Engineer: The target is a CBS domain-containing protein from Eubacteriales: MEVWHLMSPGAVTVGPEESVARAARLMERHGVGALPVCDREGRVKGILTDRDVAVRCVALGESPEETAVGQIMSRHVLTIPPGADARQAAQFMAQGQVRRLPVVEDGVLQGVISLGDVARCQACHLETLRALEEICREGAPGEG

The starting nanobody, numbered sequentially along its chain, is: EVQLVESGGGLVQAGGSLRLSCVASGISLRNLQLAWYRQPPGNERDWVATIWQSFAIYADSVKGRFTVSRDNAKNTLYLQMNSLEPEDTATYYCWDRDDDIWGQGTLVTVSS

Predicted complex (target, then binder):
Amino acid sequence: MEVWHLMSPGAVTVGPEESVARAARLMERHGVGALPVCDREGRVKGILTDRDVAVRCVALGESPEETAVGQIMSRHVLTIPPGADARQAAQFMAQGQVRRLPVVEDGVLQGVISLGDVARCQACHLETLRALEEICREGAPGEG
Amino acid sequence: EVQLVESGGGLVQAGGSLRLSCVASGISLRNLQLAWYRQPPGNERDWVATIWQSFAIYADSVKGRFTVSRDNAKNTLYLQMNSLEPEDTATYYCWDRDDDIWGQGTLVTVSS
């Protein structure tokens, strides 16, 4: 089953020029721990997590209202094409130790697929379990 | 200035093989998420394969026939294409997802 069948289209995003404070409010309002960072054309520039906000802004005493998302975002974001198989999405989540992947085609964000979305595909249960094991492994870089 | 330059395209008979190269300058390919796309004549660009670290994923249409790899020492991304079919005819592009940079493409024509 291809990723676009399972993904959540119309993901909540933030621009790199927007404040970290606005990004944090979007995370709270929508119940998400990470936001894809996109330009006005919808091209993915990075990802911002609640951990990034806490560690790269608040912990350093920086003002979330005066700090731009682009200053603290992660530019190396693991993504997946909508035409990939959902099992391959789980393998990427395992390898990258992330629970969510931005779905990107031709540079433009199409949606977000989560490990929970993949788990609804019964043919993917083994790959889902393997991804969960890797995400939970001690020393894993984080959650998505 | 960052550039990606594809090469290795050409005319090949059905059943044949080609290896495409994508050489980067101005940036190291190490640790980047890289992909191959192709654009068949008169159609939109289609995803072919993606590599991140040593892990690779493939479109169903090429799985088992195509292999993507990276040589960090040569700063080069490869696409090994085996068992080529006429529907593989396209211009092949490499893409650096992290910097959102595309190569200019290399044409592959598979004749029956």

Analyst: Every structure, and every rise, fall or tie in rank, is a computational estimate rather than a measurement.

Engineer: How does the binder fare with Q33H/R97Q, in CDR1 and CDR3?

Analyst: It ranks about the same, so the parent sequence stays. The nanobody shifts to a different pose. Its H33 keeps a hydrogen bond to the target's T79 backbone but packs against I80, P81 and F92 instead of L78 and T79. Binder position 97 trades hydrogen bonds to the target's V44 and R75 backbones for one to Q88.

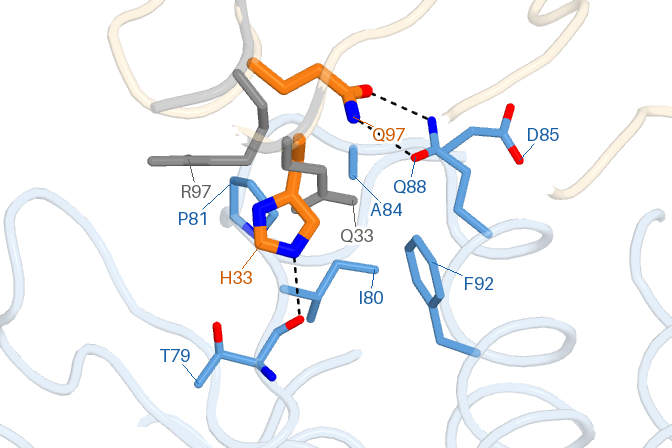
Q33H/R97Q near target T79, P81, Q88 and F92, with the old binder laid onto the new pose, old side chains gray, new ones orange and target residues blue. Here and below, any dashes link polar atoms that lie close in one sampled model; some don't hold up in repeat predictions, and the text doesn't count them.

Engineer: What about L32F/D100N, in the same loops?

Analyst: That mutant ranks lower, and no reliable pose emerges. The binder's L32 only grazes target H76, while D100 forms salt bridges with target R43 and K45. Losing that charge may hurt, though the bulkier phenylalanine could contribute too.

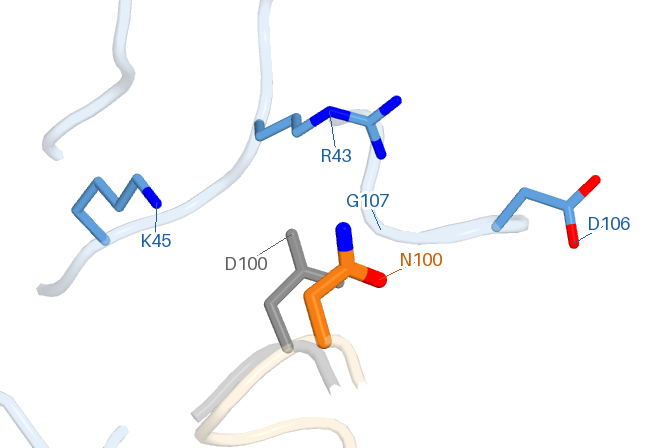
D100N beside target R43, K45 and D106.

Engineer: And Y58R in CDR2 with D98G in CDR3?

Analyst: It ranks far lower, with no dependable placement. In the parent sequence, the Y58 backbone hydrogen-bonds to target Q88, and D98 to target H76. Glycine removes the latter side chain and may loosen the loop, while arginine adds charge; either could be responsible.

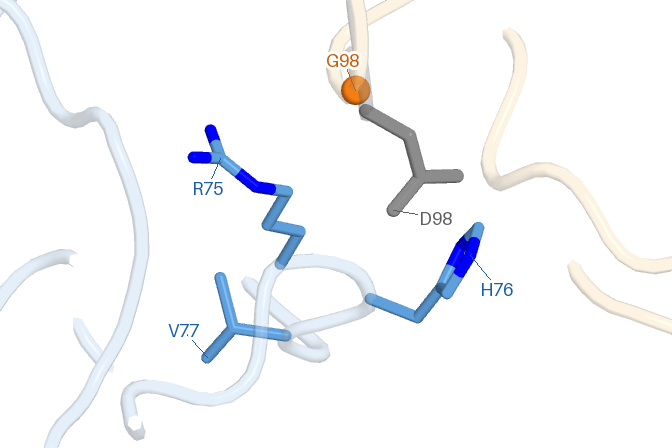
D98G beside target R75, H76 and V77.

Engineer: What does W52F/F55A do in CDR2?

Analyst: It ranks higher and becomes the parent sequence. The binder's F52 keeps tryptophan's contacts with target L78 and Q95 and exchanges G96 for F92. Its A55 touches target Q91, F92 and Q95, where phenylalanine reached only Q95. Smaller side chains may let the loop settle against this helix, since binder Q53 and S54 also gain contacts with target Q95. The rise comes despite CDR3 losing its bonds to target R75 and K45.

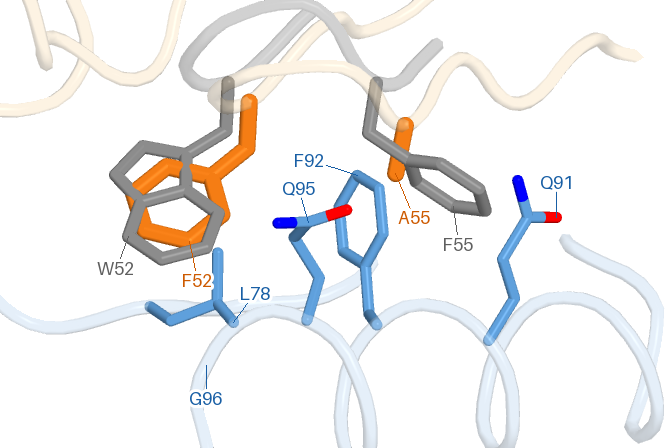
W52F/F55A among target L78, Q91, F92 and Q95.

Engineer: Staying in CDR2, how does I57R/Y58N compare?

Analyst: It ranks much lower, and its pose is uncertain. The binder's I57 nestles against target I80, Q88 and F92, a largely nonpolar patch that probably suits a charged arginine poorly. Binder Y58 bonds through its backbone, so the effect of replacing its ring is harder to read.

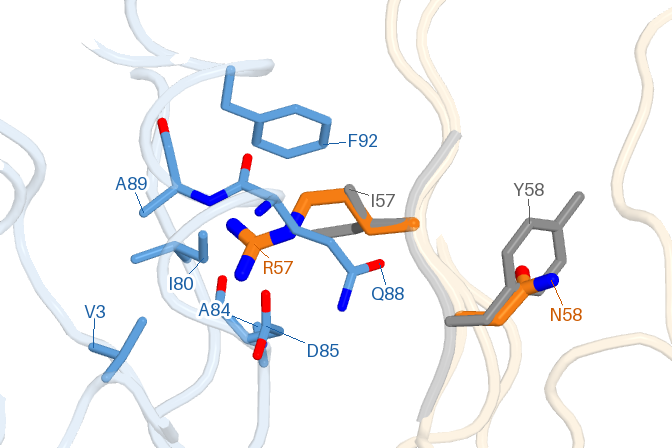
I57R/Y58N laid onto the earlier pose, near target I80, Q88 and F92.

Engineer: Suppose that loop takes two tryptophans, T50W/F52W.

Analyst: The rank falls sharply, without a convincing pose. Binder T50 and F52 both lean on target F92, so two large rings may crowd each other. The starting design accommodates W52, which makes W50 the likelier problem, though it is not isolated.

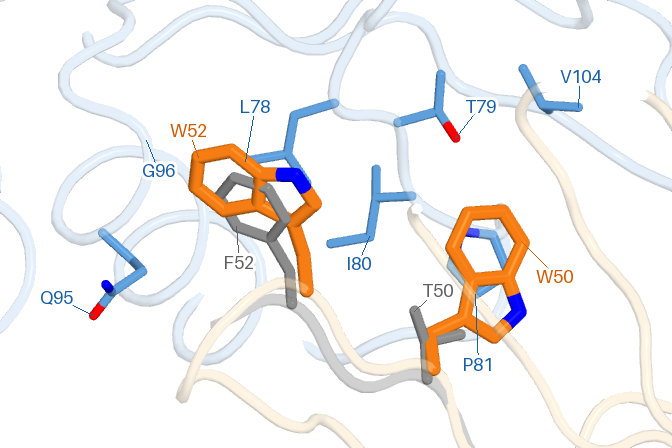
T50W/F52W near target L78, P81 and Q95.

Engineer: What if the pair is Q33Y/T50W?

Analyst: This also ranks far lower and cannot be placed reliably. The binder's Q33 rests against target L78, and tyrosine needs more room. Both W50 mutants fare badly, consistent with limited space beside target F92.

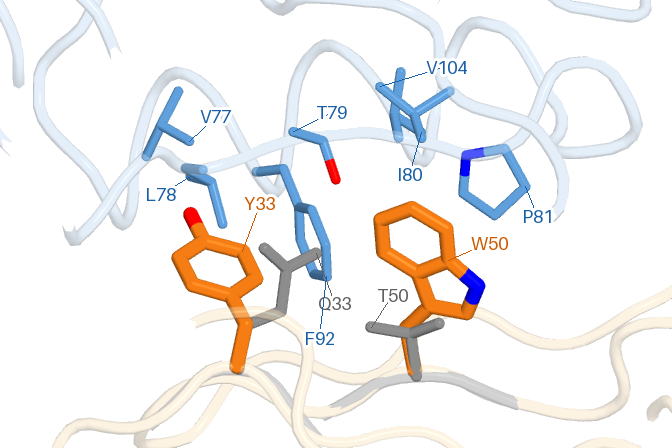
Q33Y/T50W laid onto the earlier pose, near target L78, T79 and F92.

Engineer: How about S54Y/I57L, both in CDR2?

Analyst: It ranks far below the parent sequence, with no settled pose. Tyrosine replaces the small serine that hydrogen-bonds to target Q95, and leucine changes the branching of the side chain against target I80 and F92. Either could spoil a close fit.

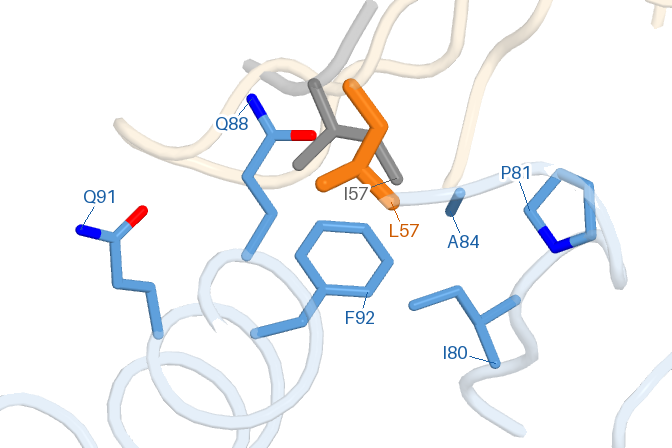
I57L beside target I80, Q88 and F92.

Engineer: And A55R/I57L?

Analyst: Again the rank is much lower and the pose unresolved. The binder's A55 lies against the target helix at Q91, F92 and Q95, where a long, charged arginine may not fit. The accompanying I57L prevents a clean attribution.

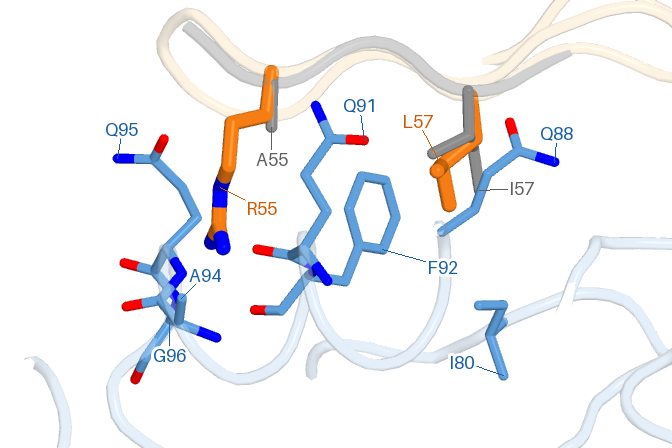
A55R/I57L laid onto the earlier pose, near target I80, Q91, F92 and Q95.

Engineer: What happens when I57L comes with R97I in CDR3?

Analyst: The mutant ranks lower. Binder L57 still meets target I80, Q88 and F92, but A55 loses target Q91 and the Y58 backbone loses its bond to target Q88. Leucine may therefore nudge CDR2 out of place. Binder I97 also only brushes target T79, where arginine packed.

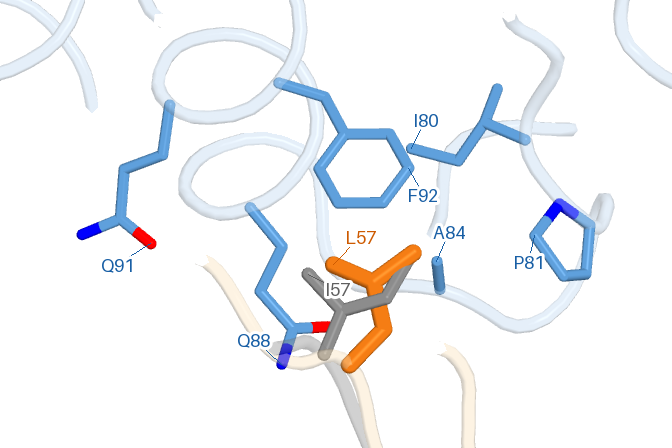
I57L with target I80, Q88, Q91 and F92.

Engineer: Where does I57E/R97Y land?

Analyst: Far lower, with no trustworthy pose. Glutamate would bring a negative charge against target I80 and F92, where shedding its water is probably costly. Tyrosine also replaces the binder arginine beside target T79, and its share is unknown.

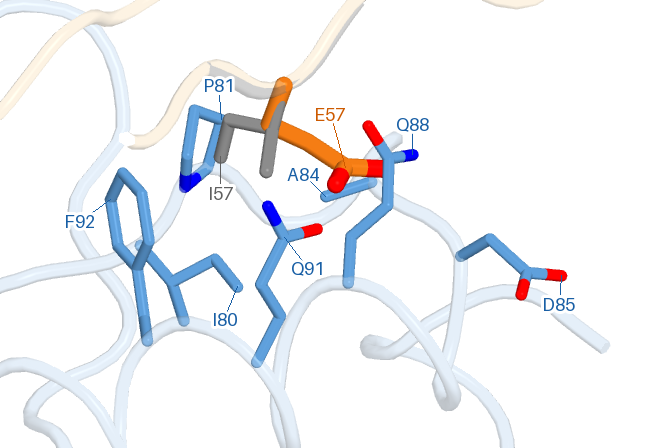
I57E laid onto the earlier pose, near target I80, Q88 and F92.

Engineer: What about T50D in CDR2 with D98N in CDR3?

Analyst: It ranks far higher, and both mutations enter the parent sequence. Binder D50 packs against target F92 as threonine did, and N98 stays against target H76 without the hydrogen bond. The binder's framework K63 gains a salt bridge to target D85, while its A55, W95 and R97 lose packing with target Q91, G107 and T79, respectively. The bridge may help, but the contacts do not readily explain so large a gain.

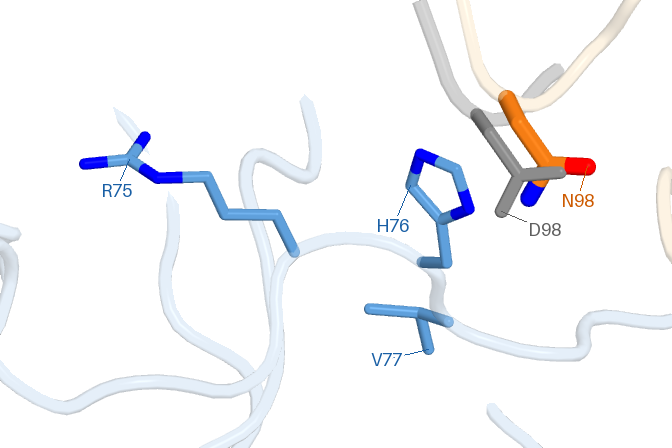
D98N beside target R75, H76 and V77.

Engineer: How does Q33N/Y58A do from there?

Analyst: It ranks much lower, and the placement is unreliable. The binder's Q33 touches target L78 and hydrogen-bonds to the T79 backbone, which the shorter asparagine may not reach. Alanine could in principle keep the backbone bond to target Q88, but the tyrosine ring may support CDR2's shape.

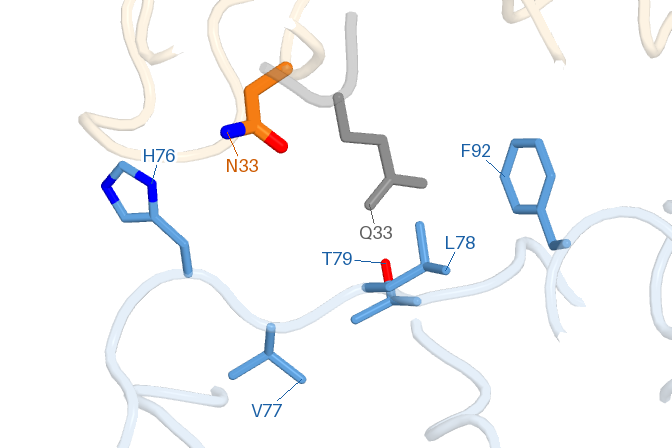
Q33N laid onto the earlier pose, near target L78 and T79.

Engineer: And I57Q/R97Y?

Analyst: The rank drops steeply, leaving no clear pose. Binder R97 now only skims target T79 and P81, so suspicion falls more on position 57. Even an uncharged polar group may be a poor substitute for isoleucine against target I80 and F92, although R97Y accompanies both this mutation and I57E.

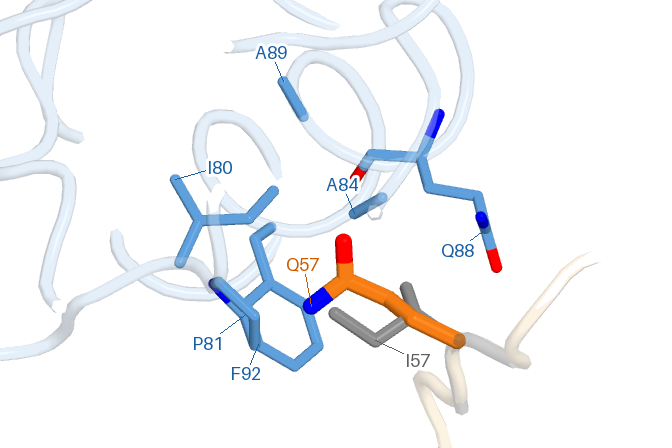
I57Q laid onto the earlier pose, near target I80, Q88 and F92.

Engineer: What comes of D50T/F52Y in CDR2?

Analyst: It ranks far lower. Both residues keep their target partners, F92 for position 50 and L78, F92 and Q95 for position 52, and binder N98 even gains a hydrogen bond to target H76. The contacts leave the drop unexplained. Aspartate may matter at 50, or the added hydroxyl may be unwelcome at 52.

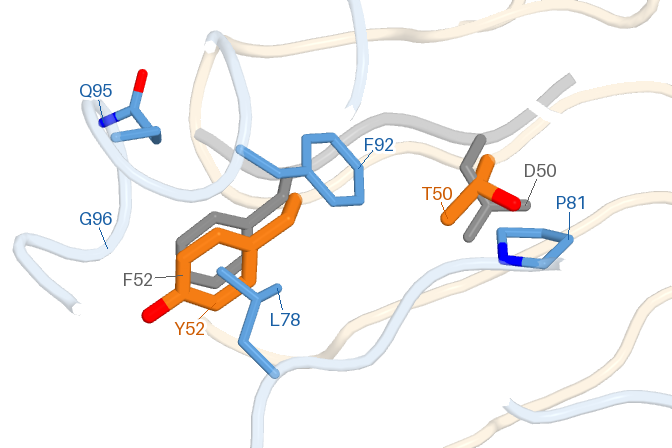
D50T/F52Y near target L78, F92 and Q95.

Engineer: How does W95L/D100A in CDR3 compare?

Analyst: This mutant ranks higher and is carried forward. In the parent sequence, W95 hardly reaches target G107 and D100 no longer has a stable partner; neither replacement makes a lasting contact. Removing unused bulk or charge might help, but no new interaction accounts for the gain.

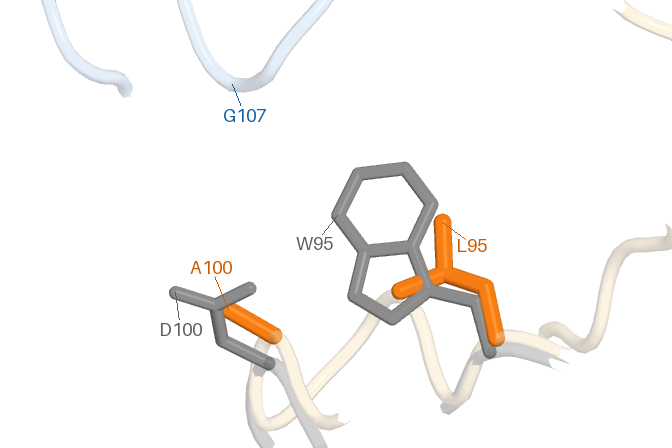
W95L/D100A with target G107.

Engineer: Back in CDR2, what about D50E/A56S?

Analyst: It ranks lower. The binder's E50 keeps the charge and the contact with target F92, and also reaches P81. Binder position 56 only grazes target Q91 either way. The shorter acid may fit better, and an added contact is evidently no guarantee of improvement.

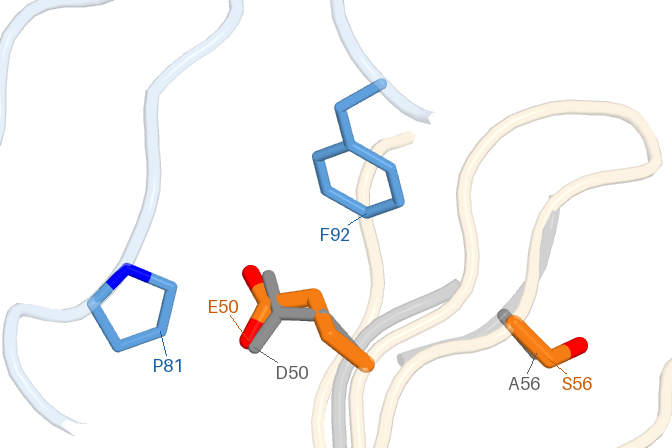
D50E/A56S with target P81 and F92.

Engineer: And D50N/F52W?

Analyst: That ranks far lower, with no credible pose. Asparagine removes the charge beside target F92, while tryptophan enlarges the ring facing target L78, F92 and Q95. This fits a preference for binder D50 and F52 without separating their effects.

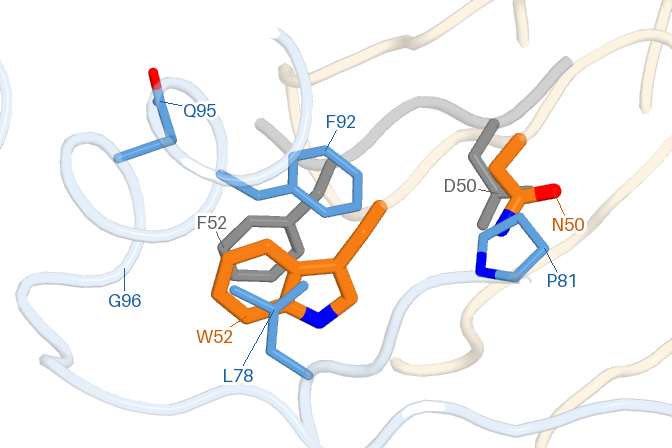
D50N/F52W near target L78, F92 and Q95.

Engineer: Which design is best overall?

Analyst: The one carrying T50D/W52F/F55A/W95L/D98N/D100A, which ranks far higher than the start and has a confidently predicted interface: EVQLVESGGGLVQAGGSLRLSCVASGISLRNLQLAWYRQPPGNERDWVADIFQSAAIYADSVKGRFTVSRDNAKNTLYLQMNSLEPEDTATYYCLDRNDAIWGQGTLVTVSS

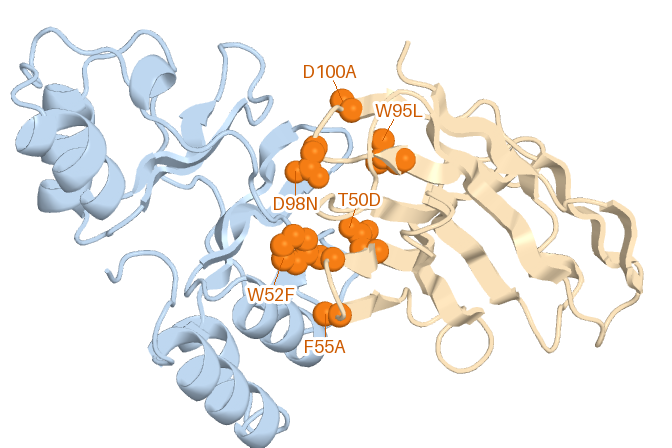
The whole final complex, with the target pale blue, the binder pale orange and side chains that differ from the start as orange spheres.

Engineer: So what does this target want from a binder?

Analyst: The predictions favor a compact CDR2 gathered around target F92: a short acid at 50, phenylalanine at 52, alanine at 55 and isoleucine at 57. Beside it, framework W47 covers target P81, G83 and A84. Polar contacts surround this patch, from binder Q33 to the target's T79 backbone, Q53 and S54 to target Q95, the Y58 backbone to target Q88, and K63 to target D85. In this arrangement, CDR3 needs neither tryptophan at 95 nor an acid at 100.

The predictions disfavor bulky residues at binder positions 50, 54 and 55, anything larger than phenylalanine at 52, and the tested replacements of Y58 and I57, even I57L. Because the mutations come in pairs, each single-position preference remains an inference.